# Designing a minibinder against bacterial D-3-phosphoglycerate dehydrogenase

Our target is D-3-phosphoglycerate dehydrogenase from bacteria.

Target sequence: MIHLPESTALVVGVGGIGAETARLCEAFGMRVVGVDARREDAPPGVAEMHPPEALDRLLPEADFVVVTVPHTPHTEGMMDAARFALMKPSAFLVNIGRGMTVKLDDLNRALRDGAIGGAGLDVYEVEPLPADHPLWTAPNVMLTPHVAGHGPYLDERRLEIVVDNARRFASGEALRNVVDKANRF

Starting binder: SEEEKRERREAIIRMVREMAAEAFDELIRDMEERGLPLEERIERLSAAAFLVEVFQQALLNQIN

A model of the two together, with the target as the first chain:
Amino acid sequence: MIHLPESTALVVGVGGIGAETARLCEAFGMRVVGVDARREDAPPGVAEMHPPEALDRLLPEADFVVVTVPHTPHTEGMMDAARFALMKPSAFLVNIGRGMTVKLDDLNRALRDGAIGGAGLDVYEVEPLPADHPLWTAPNVMLTPHVAGHGPYLDERRLEIVVDNARRFASGEALRNVVDKANRF
Amino acid sequence: SEEEKRERREAIIRMVREMAAEAFDELIRDMEERGLPLEERIERLSAAAFLVEVFQQALLNQIN
């Protein structure tokens, strides 16, 4: 059973988003372990930093595996069937980095076989995710279109507006108003 | 019982909301003090909000 204050978050890639992810996980009381090709010193909120070669050894300990790395030849398809098999059956994979870092066919099989506990995807190998992709019916997966980063929290209302409106601004879409977002929860 | 499951779900949602509110305030303050560009602040906050929803869902899944 996952209990956030006693869980381990493995943050793969500890750059800008990765470092902020680590701080968030620590604020939830998690123990944070980082993996990064370039960073050796643990930033605030990270208990241990490891090189990429340690990833397979660390996966069995993680309750959350958060991928934040850029897409490179070294990171392409790095989360595959072999690595899902190393994860706890209760663990969650989260990809907020780049879509090509996770092999979605392997992830779909892992979810359906119960090899991992679930996943959250913000990015995909092909964007938008095709309507006929098997992940749409896979168990225990959260798929977000980036448009509605719905927080369940009233205190984060301003944050959600800024985040959502910035995405819309960056993509050239019309800005959303606060009332519509609040009414959705 | 179904009532107990409902109460546990509500408790999880409330707990995650409280922790997220505190964590987001800290992240926002830190990014402002560091002078991060607006676009970068937005990207990081978007990722954080999504991650909090994943944490909440992971906890909720364990009730069933």

Every structure here is a prediction, and every statement about binding is inferred from those structures, with nothing measured.

## 1. A20R/A21K/F55L

We begin with the binder's Phe55, which sits on its second helix among the target's Leu4, Cys25, Phe28, Met30 and Phe64. On the first helix, Ala20 grazes target Phe28 and Ala21 has no lasting contact.

The variant ranks lower than its parent, the starting design. Arg20 hydrogen-bonds to the backbone of target Phe169, but Leu55 loses Cys25 and Phe28. Leucine may be too small for this hydrophobic pocket.

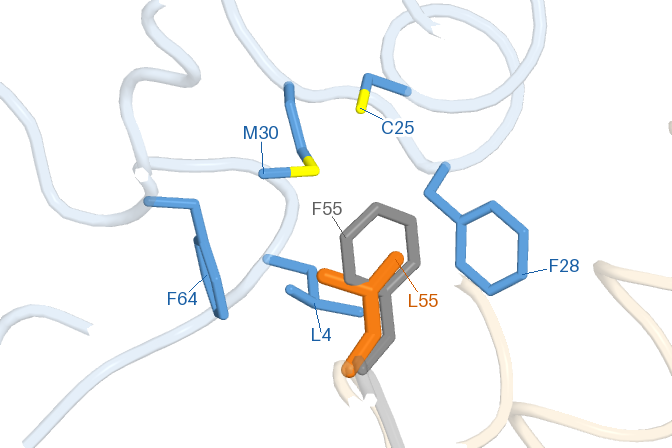
F55L among target Leu4, Cys25, Phe28, Met30 and Phe64, with the old side chain gray, the new one orange and the target's residues blue. In every panel, a dashed line is a polar contact in that particular model; only those that persist from model to model count as bonds in the text.

## 2. A48Y/F55W/A58L

Now three side chains on the second helix grow: Phe55 in that same pocket, Ala48 at the edge of target Leu24, and Ala58 against target Phe64 and Phe92.

By the model, this variant is far less likely to bind. It has no reliable placement on the target, so we cannot inspect its contacts. Crowding is a plausible cause.

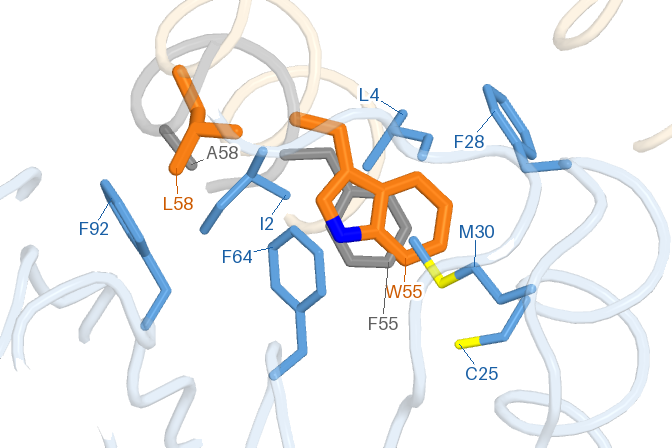
F55W and A58L with target Leu4, Phe28, Met30, Phe64 and Phe92.

## 3. R17H/D30F/A48R

The binder's Asp30 forms a salt bridge with target Arg23, though it also lies near the like-charged Glu20. Arg17 has no consistent partner, and Ala48 brushes target Leu24.

We get a large predicted loss. His17 reaches target Phe169 and Arg48 lies on Leu24, but Phe30 gives up the salt bridge and finds no replacement. Both bulky residues tried at 48 accompany large drops, suggesting limited room there.

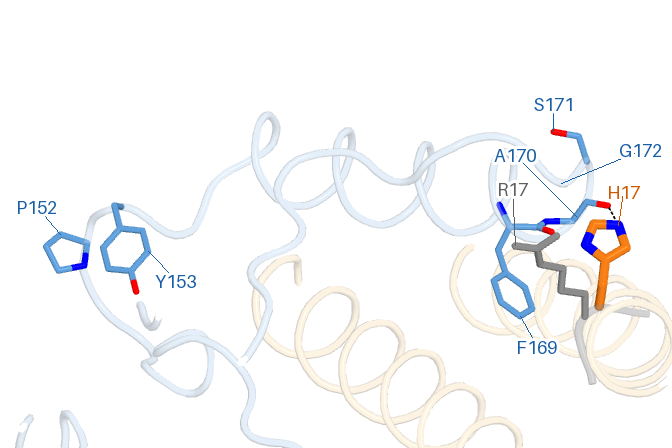
R17H near target Phe169, Ala170 and Gly172.

## 4. M19K/L45M/E53M

Here the binder's Met19 rests on target Phe28, Leu45 meets Val163, and Glu53 just reaches Met142.

The ranking hardly moves, and we keep the parent. Lys19 still lies on Phe28, Met45 adds target Val162, and Met53 contacts Met142 and Phe169. These long side chains seem able to stand in for the originals.

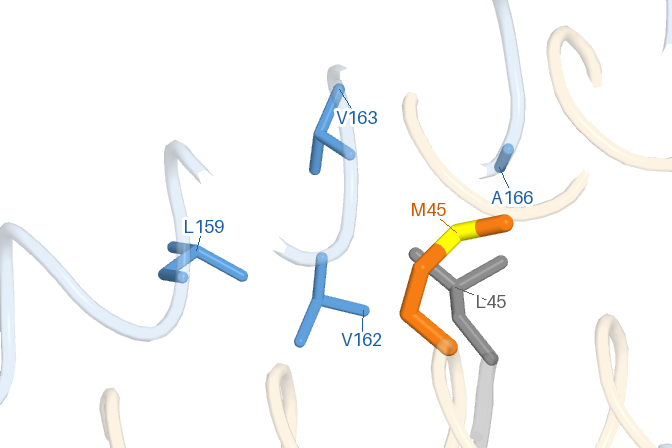
L45M beside target Leu159, Val162, Val163 and Ala166.

## 5. A20F/A21H/E53T

We return to the binder's Ala20 and Ala21, which hardly touch the target, along with Glu53 at the edge of target Met142.

These substitutions are predicted to impair binding. Yet Phe20 settles against target Ala166 and Phe169, and Thr53 against Met142. The added contacts do not explain the drop.

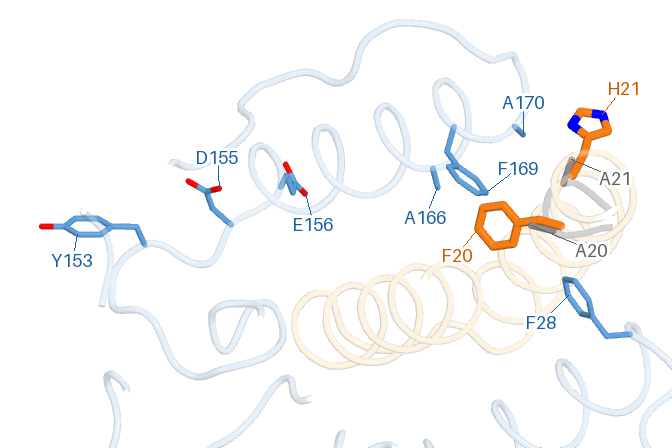
A20F and A21H near target Phe28, Ala166, Phe169 and Ala170.

## 6. V16A/R17L/L45M

In the parent, Val16 skims target Phe28, Arg17 has no fixed partner, and Leu45 touches target Val163.

The variant ranks lower. Ala16 meets Phe28, Leu17 finds target Phe169, and Met45 switches to Leu159. Elsewhere, binder Val54 loses target Val94, and Asn61 its hydrogen bond to Asn140. Small disturbances along the second helix may outweigh the additions.

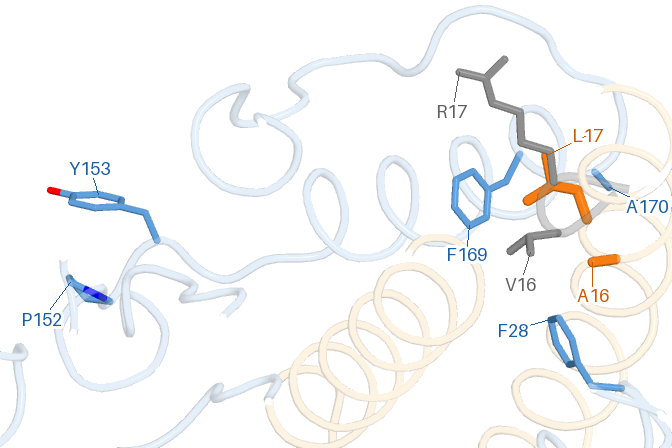
R17L and V16A near target Phe28, Phe169 and Ala170.

## 7. E26R/E39G/E53R

Next, three binder glutamates change. Glu26 and Glu39 have no regular contacts, while Glu53 lightly touches target Met142.

This variant is more likely to bind, by the model, and becomes the parent. Arg53 spans target Met142 and Phe169, Gly39 grazes Leu154, and Arg26 lies near the like-charged Arg23. Methionine at 53 made the same contacts without a gain, so that packing alone is probably not the reason. Shedding negative charge may contribute.

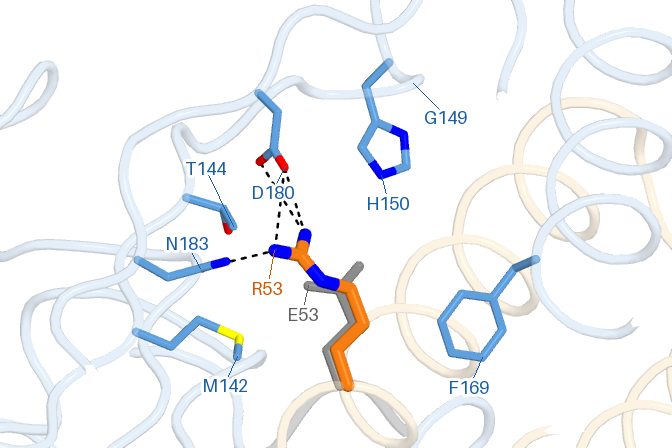
E53R with target Met142, Thr144 and Phe169.

## 8. A23E/F24R/L59F

In the new parent, Ala23 brushes target Leu24 and Phe28, Phe24 rests on target Ala166, and Leu59 on target Leu4.

The result is a predicted loss. Glu23 meets target Leu24, Arg24 moves to Phe169 and Ala170, and Phe59 adds Phe64. The whole binder shifts, and its Arg17 leaves target Ala170 and Gly172. The new side chains may not suit the original orientation.

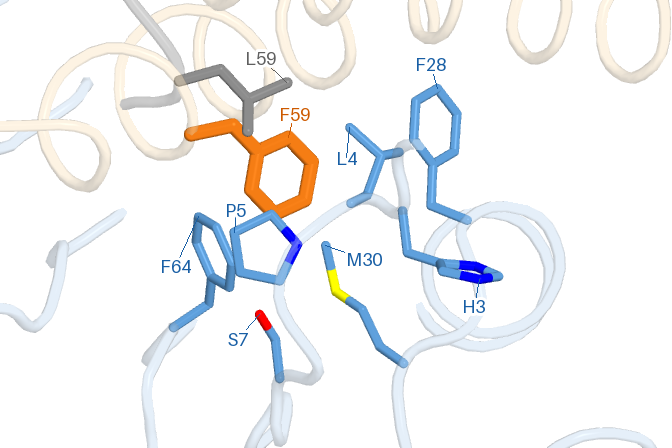
L59F near target Leu4, Phe28, Met30 and Phe64.

## 9. M15Y/I42A/R53M

The binder's Met15 touches target Met1, Ile42 lies against Leu154, Arg158 and Leu159, and Arg53 covers Met142 and Phe169.

This one ranks about level, so the parent stays. Tyr15 makes only glancing contacts, Ala42 retains Arg158 and Leu159, and Met53 keeps both partners. Apparently position 53 does not require a positive charge.

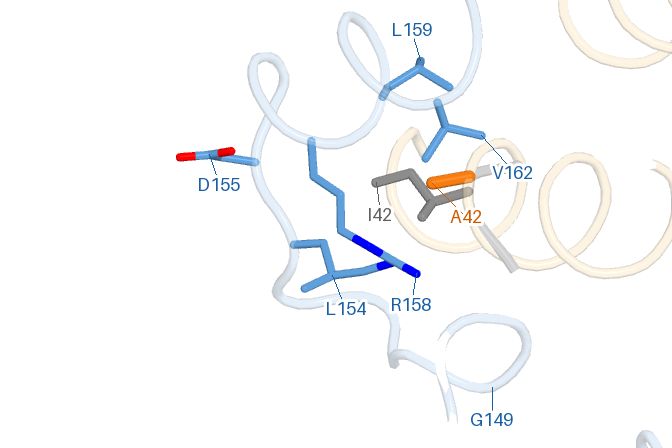
I42A beside target Leu154, Arg158 and Leu159.

## 10. D30T/L45M/N61A

Here binder Asp30 pairs with target Arg23, Leu45 covers Val162, Val163 and Ala166, and Asn61 skims Phe92, Gly117 and Asn140.

Predicted binding is essentially unchanged, and nothing is carried forward. Thr30 loses the salt bridge, Met45 keeps both valines, and Ala61 remains peripheral. The bridge looks dispensable, perhaps because removing the aspartate also relieves repulsion from target Glu20.

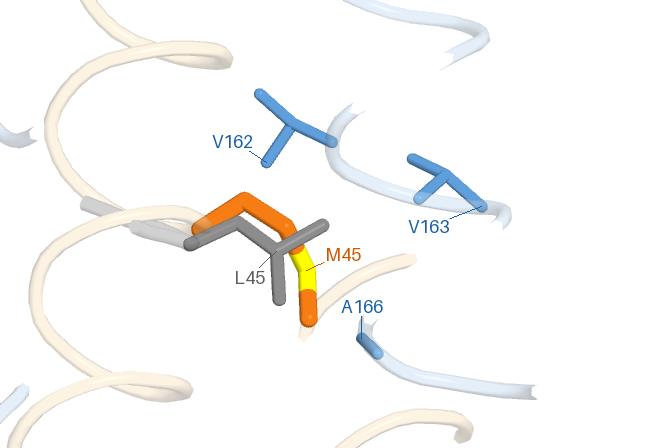
L45M against target Val162, Val163 and Ala166.

## 11. R17G/A20I/N61L

The parent's Arg17 lies along target Ala170 and Gly172. Ala20 grazes target Phe28, Phe169 and Ala170, and Asn61 sits loosely by Phe92 and Asn140.

The variant ranks far lower. Ile20 and Leu61 make closer contacts, but Gly17 keeps almost none, and binder Leu45 loses target Val162 and Val163. Glycine may weaken the helix, while a bulkier residue at 20 may displace it.

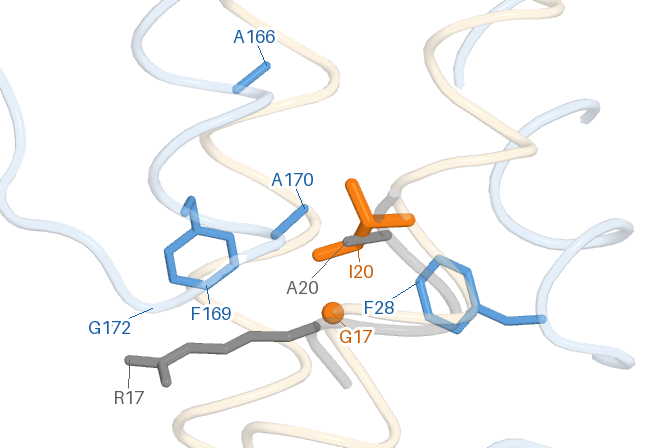
A20I and R17G near target Phe28, Phe169, Ala170 and Gly172.

## 12. A23E/L38A/R44Y

The binder's Arg44 touches target Gly16 and forms a salt bridge with Glu20. Leu38 contacts target Asp155, Glu156 and Leu159, and Ala23 brushes Leu24 and Phe28.

Together, the substitutions are predicted to improve binding, giving us a new parent. Tyr44 lies on target Gly16 and Ile17, Glu23 on Leu24 and Ala27, and Ala38 keeps Asp155. Binder Arg26 takes over the bridge to Glu20, so this region may gain aromatic packing while keeping a charge pair. A23E also appeared in a lower-ranking variant, so its partners probably matter.

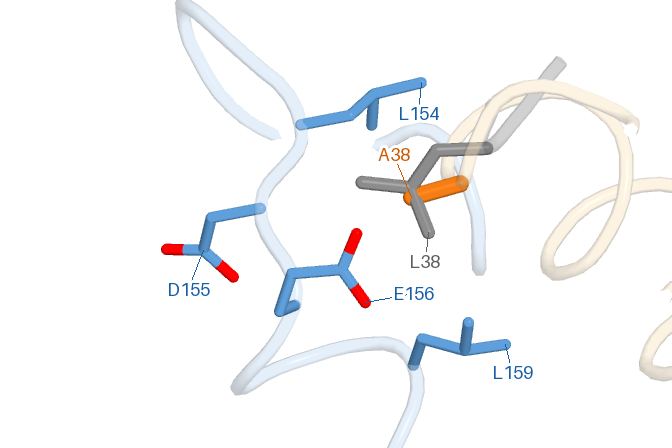
L38A near target Leu154, Asp155, Glu156 and Leu159.

## 13. R26Y/L51I/A58E

Binder Arg26 now pairs with target Glu20. Leu51 nestles among target Thr21, Leu24 and Val94, and Ala58 faces Phe64 and Phe92.

A large predicted loss follows. Tyr26 cannot keep the salt bridge, Ile51 trades Val94 for target Ile96, and Glu58 presses a charge against the aromatic rings. Burying that carboxylate is probably costly, though any of the three could contribute.

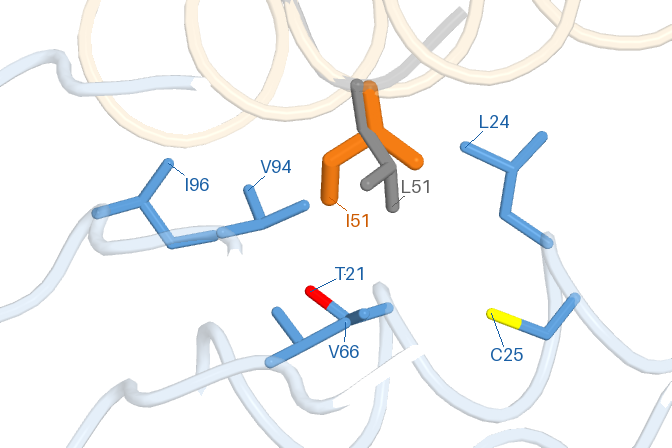
L51I among target Thr21, Leu24, Val94 and Ile96.

## 14. M19K/E23L/I42T

In the parent, Met19 touches target Phe28, Glu23 meets Leu24 and Ala27, and Ile42 contacts Ala148, Arg158 and Leu159.

The model makes this variant much less likely to bind. Lys19 and Thr42 hydrogen-bond to the backbone at target Ala27 and Leu159, respectively, and Leu23 adds Phe28. However, binder Arg26 and Leu27 both lose target Glu20, which may matter more. M19K was tolerated earlier, so suspicion falls on the other two substitutions.

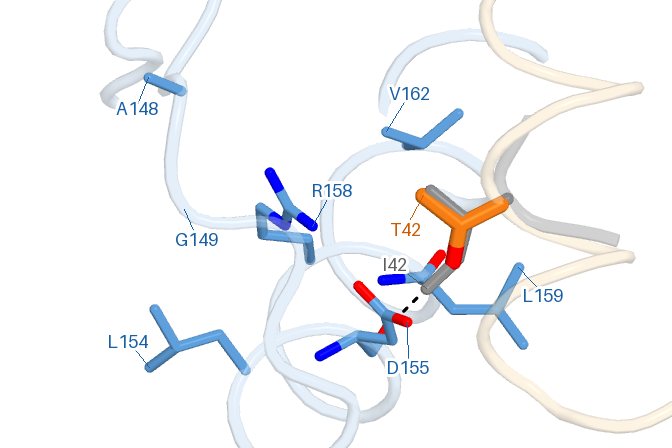
I42T near target Ala148, Arg158, Leu159 and Val162.

## 15. I28E/L45M/V52W

The binder's Ile28 grazes target Val163 and Arg167, Leu45 covers Val162, Val163 and Ala166, and Val52 fits among Leu24, Phe28 and Phe169.

This combination is predicted to impair binding severely. Glu28 gains a salt bridge to Arg167, but Met45 loosens and Trp52 loses Phe169. Since L45M appeared in neutral variants, the bulky tryptophan or the new charge is the likelier cause.

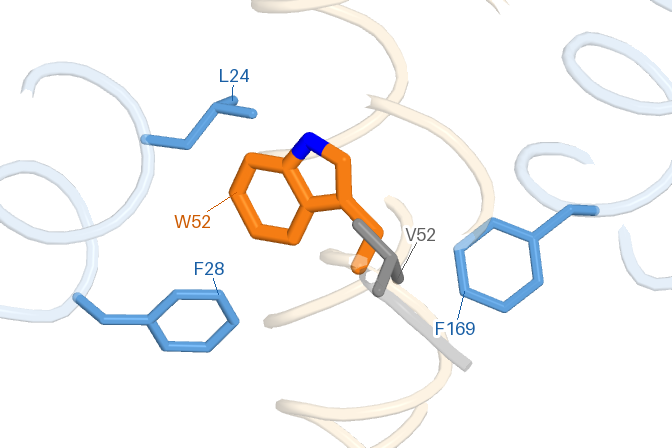
V52W with target Leu24, Phe28 and Phe169.

## 16. L27Y/I28E/N61Q

Binder Leu27 rests on target Glu20, Ile28 borders Val163 and Arg167, and Asn61 in this parent hydrogen-bonds to Asn140.

The variant falls far down the ranking. Tyr27 and Gln61 hydrogen-bond to the backbone at target Glu20 and Gly117, respectively, and Glu28 again pairs with Arg167. Meanwhile, binder Arg26 loses its salt bridge. The new polar contacts may come at the expense of the overall fit.

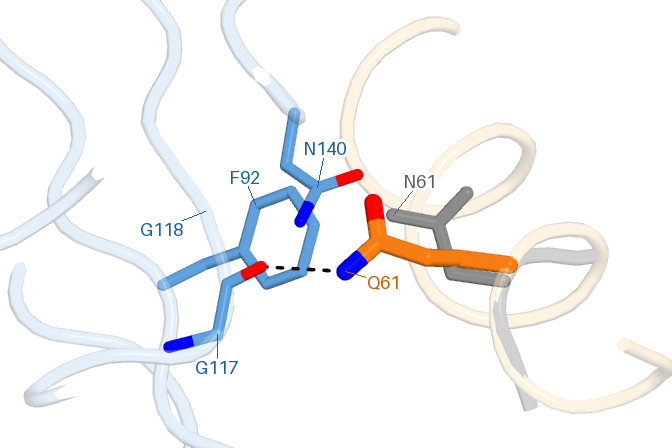
N61Q near target Phe92, Gly117 and Asn140.

## 17. R41Y/A48E/L59I

The parent's Arg41 lies on target Leu159, Ala48 brushes Leu24, and Leu59 touches Ile2 and Leu4.

We see a steep predicted loss. Tyr41 holds no lasting contact, Ile59 loses Ile2, and Glu48 sits near target Glu20. Charge repulsion may add to the crowding we already suspect at 48.

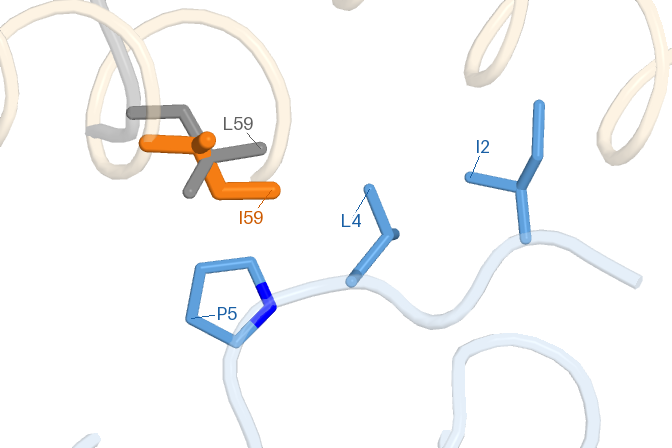
L59I beside target Ile2, Leu4 and Pro5.

## 18. M19K/F50L

Binder Met19 rests on target Phe28. Phe50 spreads across target Val94, Ile96, Gly120, Leu121, Asp122, Met142 and Thr144.

The pair ranks higher and is kept. Lys19 holds Phe28 and hydrogen-bonds to the backbone of target Ala27. Leu50 retains only Gly120, Leu121 and Asp122, but binder Leu51, Val54 and Phe55 gain target Val66, Phe64 and Leu24, respectively. The smaller residue may let the helix seat more snugly, although F50L is never tried alone.

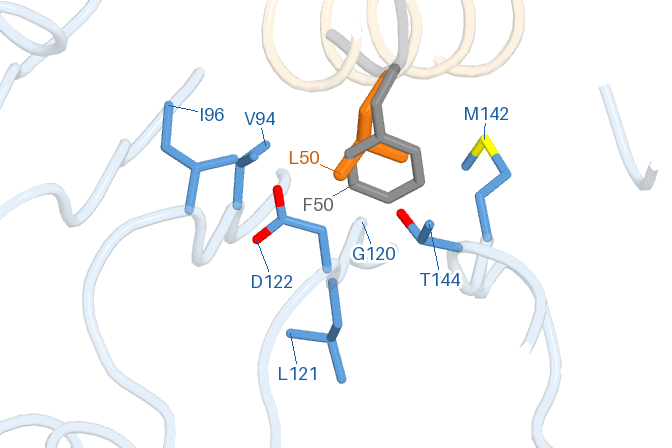
F50L with target Val94, Ile96, Gly120, Leu121, Asp122, Met142 and Thr144.

## What this target wants from a binder

The best design is this last variant, which carries M19K/A23E/E26R/L38A/E39G/R44Y/F50L/E53R. It ranks far above the start, with a confidently predicted interface.

Final binder: SEEEKRERREAIIRMVREKAAEEFDRLIRDMEERGLPAGERIEYLSAAALLVRVFQQALLNQIN

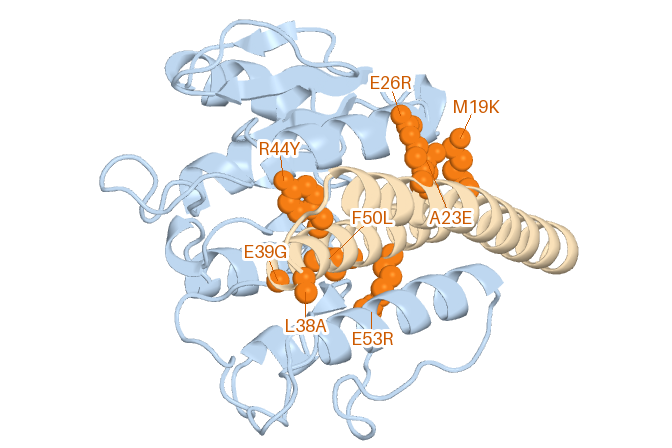
The final complex, with the target pale blue, the binder pale orange and side chains that differ from the start as orange spheres.

Because substitutions come in groups, lessons about single positions remain inferences. The predictions favor a closely fitted hydrophobic face on the binder's second helix. Leu50, Leu51 and Val54 lie on the target's strands, Phe55 fills the pocket by target Phe28 and Phe64, and Leu45, Val52 and Leu59 extend the surface. Binder positions 48 and 58 appear to need something as small as alanine, while 53 suits a long side chain reaching target Met142 and Phe169.

Around that core, the predictions favor binder Tyr44 over target Gly16 and Ile17, Lys19 and Glu23 beside target Ala27, and Leu27 against target Glu20. They also favor keeping binder Arg17, Ala20 and Ile28. Binder Arg26 stays, although its salt bridge is absent from the final structure.

They argue against enlarging binder positions 20, 48, 52 and 58, resizing Phe55, or putting acidic residues at 28, 48 or 58. An extra hydrogen bond or salt bridge often accompanies a lower ranking here, so judge each substitution by how the whole binder settles onto the target.